The target is a DUF4250 domain-containing protein from Verrucomicrobiae.

Target sequence: MNLRAFETIHPDLLPGLVNTSLRNDCEDLEDLCRTHDLDQEFVEARLGELGYAYVEGLRQFRQSPINRTGDSLPLRPSTDSTSQ

Starting minibinder sequence: SRLERLRAARELLEEVRRISHLLVRIGKEQGLPPGDDFKSFAEDSFAVIENRARGFSPEERRAIRRSFIMTIRKHYPEVALSMLNN

The predicted pose of the binder on its target:
């Protein structure tokens, strides 16, 4: 998997590309960033803008309900209010 | 407003055509096998698009999904069929 164009690829395609590389080519996020000469903080920030966070146990980026604006159903409901 | 939502849905639909063509081009350039690798790439990419479309009508969301899958069907018909059956 070649991620040299990471900065120029359409952002909506980035989680799929990174997760595919983690599944097939690399052991974890550190390995992926080393292999493609990417800054790990930069990768996490770009995918974070899309609502994705790295889950170490899965070795995958997953959508975080906390980072999604206008979510109708958060993955982990921890709200204190049930009205409004 | 309602007009702003309609405009945003049309803009995303046009953008989805571009995104789906890039998806196919990248899949071919990276040598992704048409099985689980390309399918997973396509499904992950569509999940991002689907999240952007959450405020749109069911008809608009269906049109976006259909446009995405139909582009894939032109180049990866077995993947598109699998995605339709999910």
């Amino acid at each position: 998997m070649n991620l040299r164009a990471f900065e120029t690829i359409h952002p909506d395609l980035l989680p799929g590309l990174v997760n595919t590389s983690l599944r097939n080519d690399c052991e974890d996020l550190e390995d992926l960033c080393r292999t493609h000469d990417l800054d790990q903080e930069f990768v996490e920030a770009r995918l974070g803008e899309l609502g994705y966070a790295y889950v170490e146990g899965l070795r995958q980026f997953r959508q975080s309900p906390i980072n999604r604006t206008g979510d109708s159903l958060p993955l982990r409901p921890s709200t204190d209010s049930t009205s409004q | 407003s309602r007009l702003e939502r309609l405009r945003a849905a049309r803009e995303l639909l046009e953008e989805v055509r571009r995104i789906s063509h890039l998806l196919v081009r990248i899949g071919k350039e990276q040598g992704l096998p048409p099985g689980d690798d390309f399918k997973s790439f396509a499904e992950d990419s569509f999940a991002v698009i689907e999240n952007r479309a959450r405020g749109f009508s069911p008809e608009e969301r269906r049109a976006i999904r259909r446009s995405f899958i139909m582009t894939i069907r032109k180049h990866y018909p077995e993947v598109a069929l699998s995605m339709l059956n999910n």

All structures and binding effects described here are predicted by computer rather than measured at the bench.

## Mutant 1: L23G and A47V

Does the L23G, A47V mutant show higher predicted affinity than the starting design, our first template? No, lower. In the binder's first helix, L23 rests against target L13, which glycine hardly reaches. In the second helix, position 47 only grazes target Y52 and Q63 as either alanine or valine. Losing the leucine is a plausible cause, but the two mutations are not tested apart.

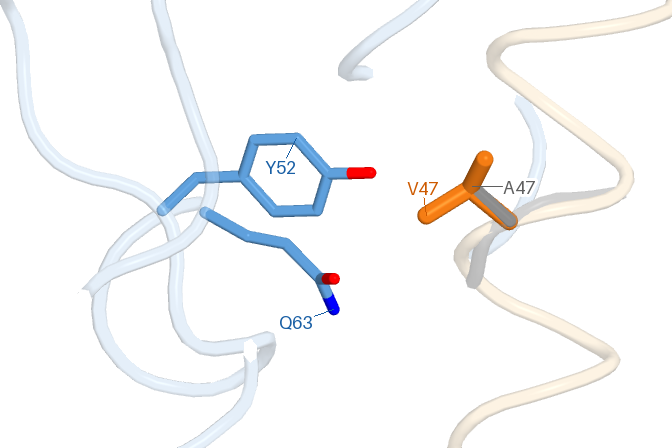
A47V near target Y52 and Q63, with the old binder overlaid on the new pose, the old side chain gray, the new one orange and target residues blue. Throughout, dashed lines are the polar contacts of just the one model drawn; the description keeps to bonds found in a majority of the models.

## Mutant 2: R52A

How does R52A fare against the template? It is predicted to fare far worse. R52, in the binder's second helix, forms a salt bridge with target D12. With alanine there, the binder cannot be placed reliably on the target, which suggests that this pairing of opposite charges anchors the complex.

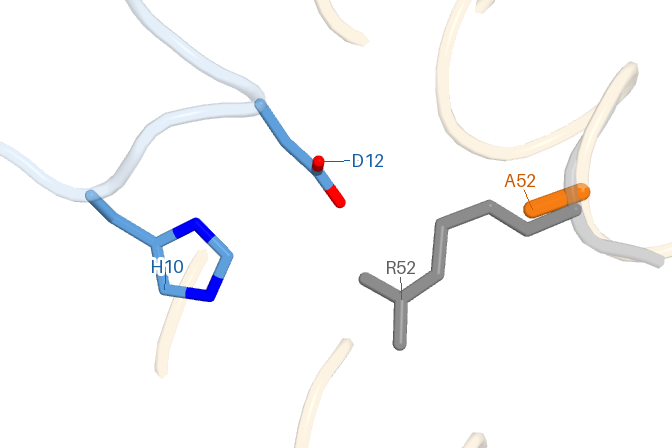
R52A overlaid on the earlier design's pose, beside target H10 and D12.

## Mutant 3: F41V

If we introduce F41V, what happens to binding? Predicted binding increases, and this mutant becomes the template. The phenylalanine in the second helix lies against target L13, G16 and L17; valine keeps G16 and L17 and exchanges L13 for T20. Binder D37 also settles against target T20, and binder S45 against target L13. The smaller side chain may let the helix sit more snugly.

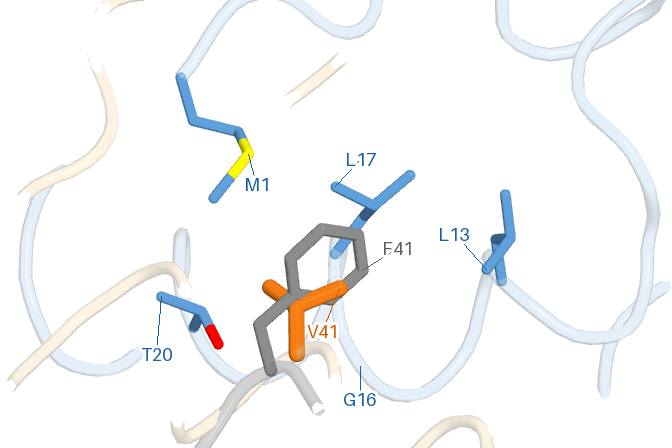
F41V among target M1, L13, G16, L17 and T20.

## Mutant 4: L22E

Is L22E an improvement or a regression in binding? A predicted improvement, so it is carried forward. Glutamate preserves this first-helix position's contact with target L13 and adds a hydrogen bond to the backbone of target H10, which leucine's side chain cannot make. That bond may explain the gain. Elsewhere, binder I26 picks up target I9, while binder R52 loses its packing against target D12.

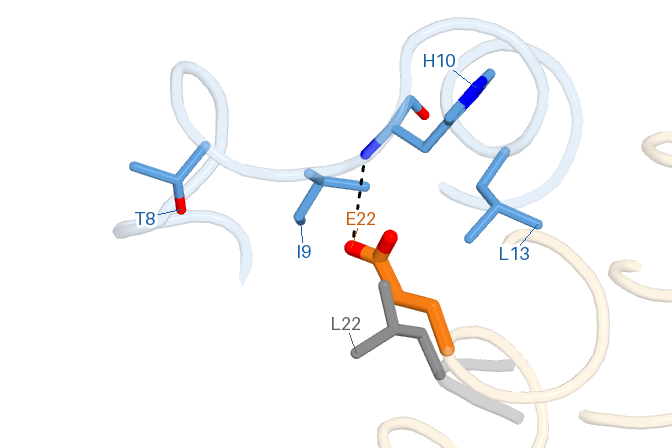
L22E beside target T8, I9, H10 and L13.

## Mutant 5: D44A

Can we make D44A without losing binding? No, binding is expected to drop. D44, in the second helix, sits against target G16, whereas alanine only brushes target G16 and Y52. Binder E15 gains packing against target H10, but apparently too little to compensate, and the template keeps its aspartate.

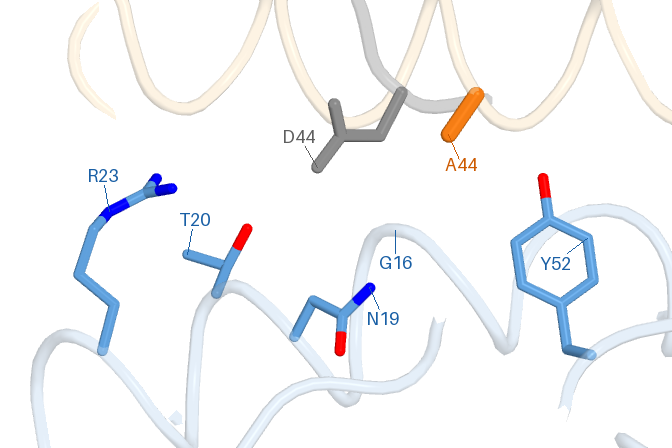
D44A with target G16, N19, T20, R23 and Y52.

## Mutant 6: E22S and R54S

Do E22S and R54S together enhance affinity? No, predicted affinity is diminished. The short serine at binder position 22 loses the hydrogen bond to target H10 and most of the contact with target L13. Serine at 54, in the second helix, removes a positive charge near target R68 but finds no lasting contact. Since relieving repulsion would ordinarily help, position 22 is the likelier culprit, though the pair cannot prove it.

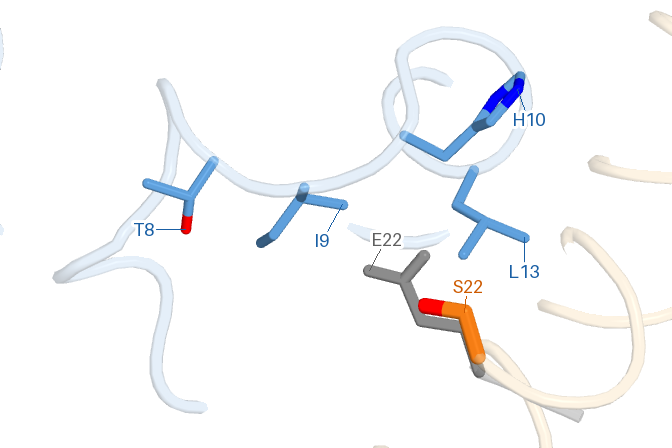
E22S beside target T8, I9, H10 and L13.

## Mutant 7: S40G

How does S40G compare with the template? It fares about equally in the prediction. Serine and glycine at this second-helix position both just skim target T20 and R23, so there seems little to lose. A new backbone hydrogen bond from binder D36 to target N24 brings no clear benefit, and the template stays as it is.

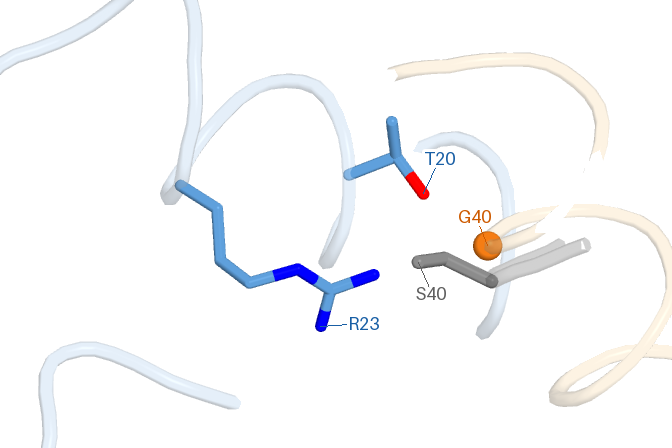
S40G near target T20 and R23.

## Mutant 8: L12F and D44G

What happens to binding when L12F and D44G go in together? Computed binding increases, and both mutations join the template. Binder position 12, in the first helix, has no stable target contact before or after. Glycine at 44 gives up the aspartate's packing on target G16 and only grazes G16 and Y52.

The gains appear elsewhere: binder S40 and the backbone of binder V41 form hydrogen bonds to target T20, and binder R52 packs against target D12 again. Glycine may allow a closer approach that even alanine's methyl group prevents, but a contribution from L12F cannot be excluded.

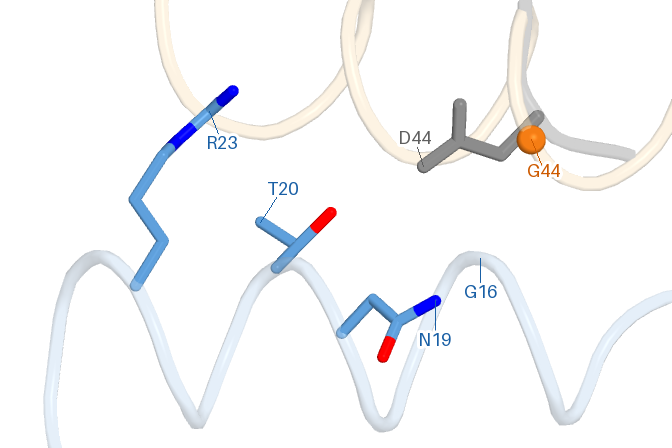
D44G with target G16, N19, T20 and R23.

## Mutant 9: E22L and R54M

Is the E22L, R54M mutant a step forward or back? A step back in predicted binding. Leucine at binder position 22 touches target H10 but loses the backbone hydrogen bond and the packing on target L13, while binder I26 lets go of target I9. In this template, binder R54 lies against target R68 and T69; methionine scarcely reaches R68. The result agrees with the earlier advantage of glutamate at 22, although R54M may contribute.

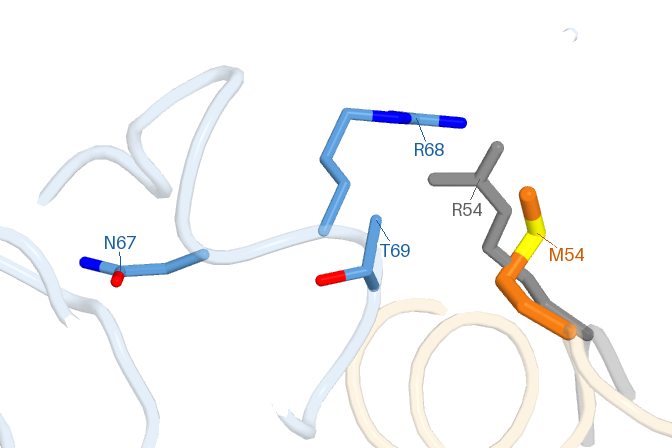
R54M near target N67, R68 and T69.

## Mutant 10: V48I

Can we order V48I without worrying about binding? No, binding is predicted to fall sharply. Both side chains at this second-helix position contact target D12, P15 and Y52, but with isoleucine the binder shifts. Binder D37 gains a salt bridge to target R23, and binder S45 a hydrogen bond to the backbone of target D12. Meanwhile binder I26, Q30 and L32 lose their packing on target I9, N2 and M1, respectively. The site may be too tight for an extra carbon.

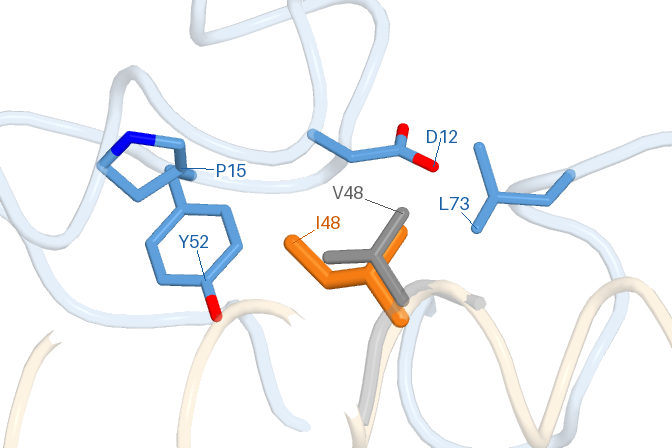
V48I with target D12, P15, Y52 and L73, the old binder overlaid on the new pose.

## Mutant 11: L23M

Does L23M raise affinity over the template? No, predicted affinity is comparable, and leucine stays. Methionine covers target L13 just as leucine does, so either sizeable nonpolar side chain seems adequate. Binder R54 stops packing against target R68, at no evident cost.

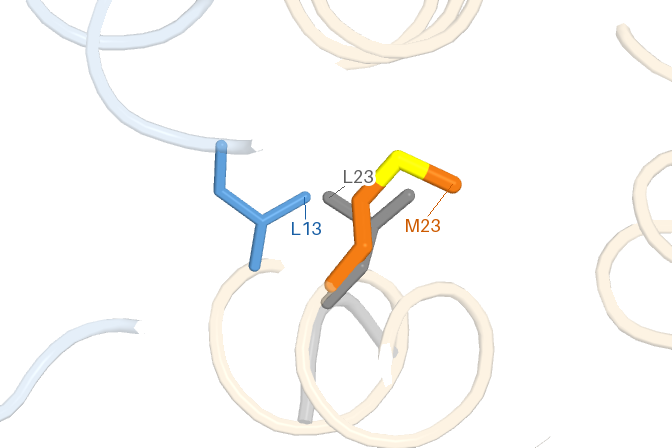
L23M beside target L13.

## Mutant 12: V41F

How does V41F fare in the present template? It is predicted to fare worse. The restored ring reaches target L13 in place of packing on T20, although the backbone hydrogen bond to T20 survives. Binder I26, D37 and R54 lose their packing on target L17, T20 and R68, respectively. Again, bulk at position 41 seems to hold other binder residues away from the target.

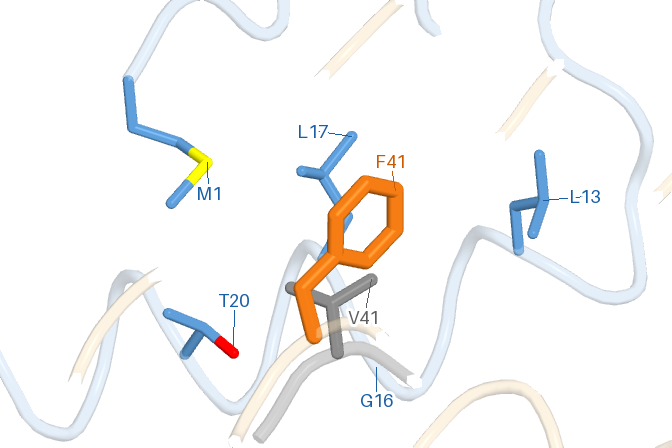
V41F among target M1, L13, G16, L17 and T20.

## Mutant 13: L32R

What does L32R do to binding? Modelled binding decreases. L32, in the loop between the binder's first two helices, leans on target M1, while arginine finds no lasting partner. A charged side chain is probably a poor replacement in this small hydrophobic contact.

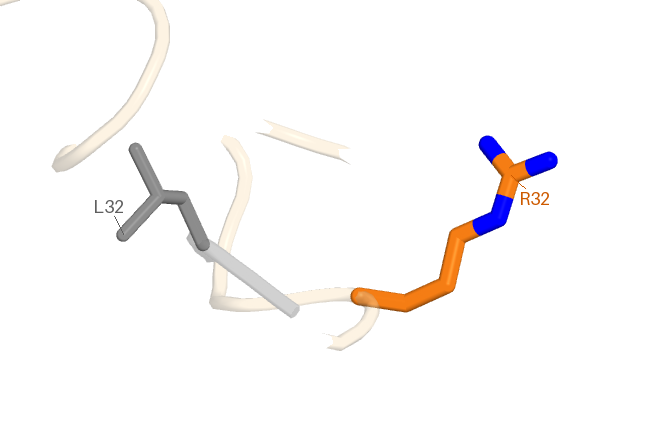
L32R, with the old binder overlaid on the new pose and no target residue near enough to draw.

## Mutant 14: D37E and V41L

Are D37E and V41L together an improvement or a regression? A regression in predicted binding. In the second helix, D37 touches target T20 and hydrogen-bonds to target N24. The longer glutamate does neither, yet remains near the negative charge of target D25. Leucine at binder position 41 keeps target G16, L17 and the backbone hydrogen bond to T20, but no longer packs against T20. Either mutation could account for the decline.

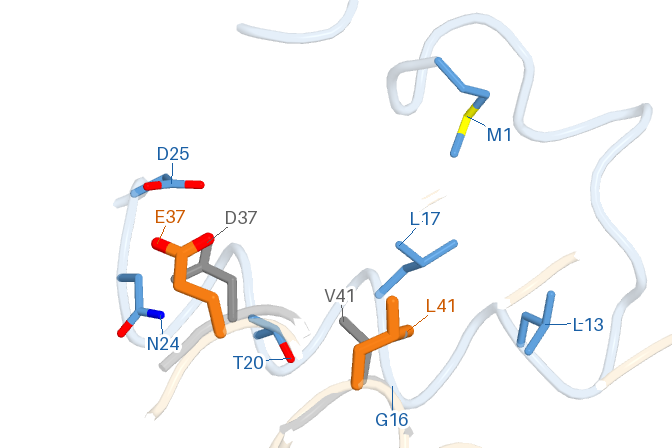
V41L and D37E with target M1, L13, G16, L17, T20, N24 and D25.

## Mutant 15: I19F and V41I

Can we combine I19F and V41I without sacrificing binding? No, a large drop is predicted. I19, in the first helix, fits against target H10, D12 and L13, and phenylalanine loses D12. Isoleucine at binder position 41 keeps valine's contacts and also reaches target M1, while binder L32, S45 and R54 lose their packing on target M1, L13 and R68. Both mutations add bulk, so crowding is plausible, but the blame cannot be divided.

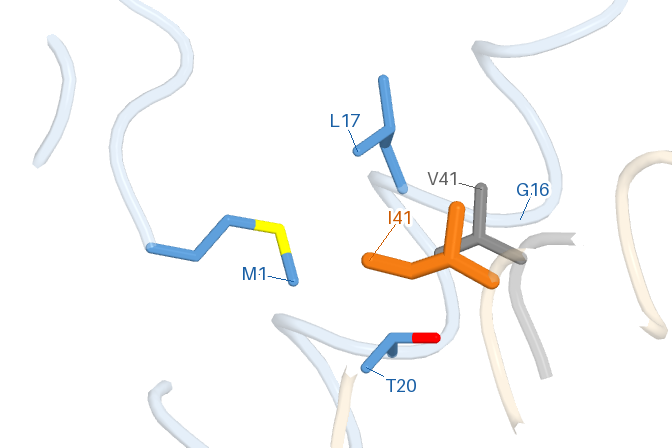
V41I among target M1, G16, L17 and T20.

## Mutant 16: R54Q

Does R54Q show enhanced affinity? No, its computed affinity is comparable, and the template is unchanged. The binder's arginine packs against target R68 and T69 while bringing its positive charge close to that of R68. Glutamine gives up both packing and repulsion, which may offset each other or simply matter little.

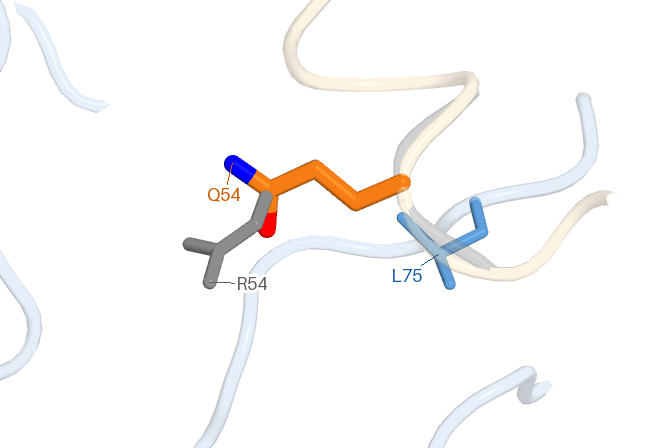
R54Q with target L75, the old binder overlaid on the new pose.

## Mutant 17: R54L

How does R54L fare beside the template? About equally, by prediction, so arginine stays. Leucine retains contact with target T69 and carries no charge to repel target R68. This tolerance at binder position 54 strengthens the inference that mutants 6 and 9 suffer mainly from losing binder E22.

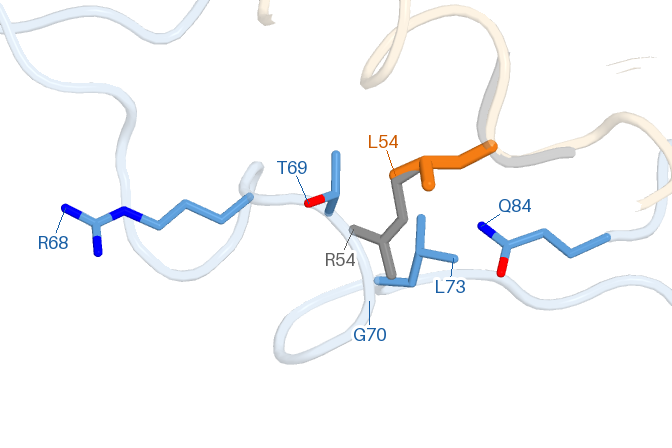
R54L with target R68, T69, G70, L73 and Q84, the old binder overlaid on the new pose.

## Mutant 18: V48H

If we introduce V48H, what becomes of binding? Predicted binding decreases steeply. Histidine hydrogen-bonds to target D12 and Y52 and reaches target L50, but loses valine's contact with target P15. The contacts alone do not explain so large a loss. Taken with V48I, the result suggests a site suited to a small nonpolar side chain.

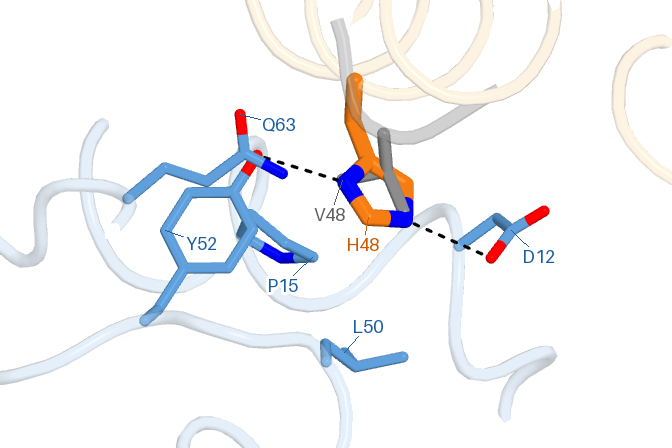
V48H among target D12, P15, L50, Y52 and Q63.

## Mutant 19: E15L and Q30G

Is the E15L, Q30G mutant an improvement or a regression? A large regression in predicted binding. Leucine at binder position 15 removes a negative charge near target D12 but also the hydrogen bond to target H10. Glycine at binder position 30 loses both packing against target N2 and the hydrogen bond to its backbone. The binder shifts, suggesting that one or both of these polar residues hold its first helix in place.

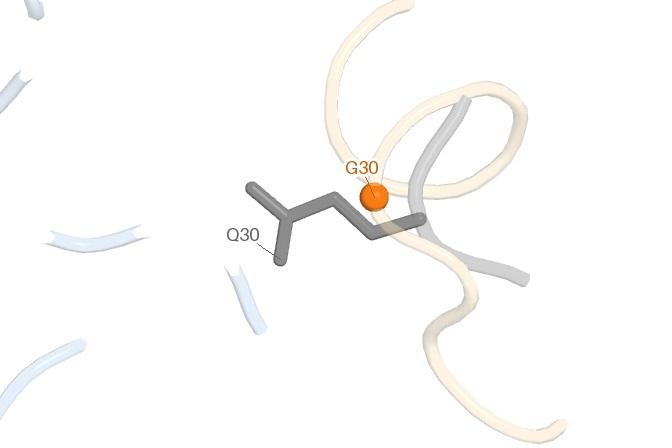
Q30G, with the old binder overlaid on the new pose and no target residue near enough to draw.

## What the target wants

The best design is mutant 8, which carries L12F, L22E, F41V and D44G. It is predicted to bind far better than the starting design, and its interface is modelled with confidence.

Final sequence: SRLERLRAAREFLEEVRRISHELVRIGKEQGLPPGDDFKSVAEGSFAVIENRARGFSPEERRAIRRSFIMTIRKHYPEVALSMLNN

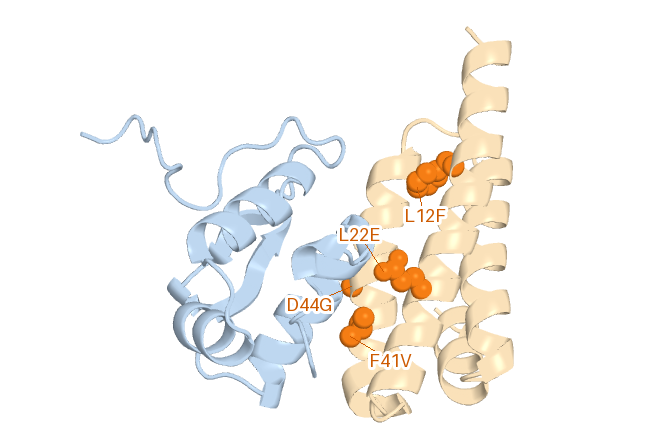
The final complex, with the target pale blue, the binder pale orange and the side chains that differ from the start shown as orange spheres.

Along the binder's first helix, the predictions favor nonpolar side chains at 19, 23 and 26 covering target I9, L13 and L17, with leucine or methionine serving equally at 23. They favor glutamate at 22, which both touches target L13 and bonds to the backbone of target H10. The binder's polar E15 and Q30 look worth keeping, though they are tested only together, as does the loop's hydrophobic L32 against target M1.

On the second helix, the predictions favor a positive R52 opposite target D12 and compact valines at 41 and 48, facing the surfaces around target G16 and P15. Glycine at 44 is favored in company with L12F, whereas alanine alone is not. Binder D37 supplies a hydrogen bond to target N24, although its value is not isolated. Binder position 54 tolerates glutamine or leucine, and 40 tolerates glycine in an earlier template.

Above all, the predictions argue against removing the salt bridge to target D12 or enlarging binder positions 41 and 48, where a larger side chain can gain contacts of its own and still leave the design worse off.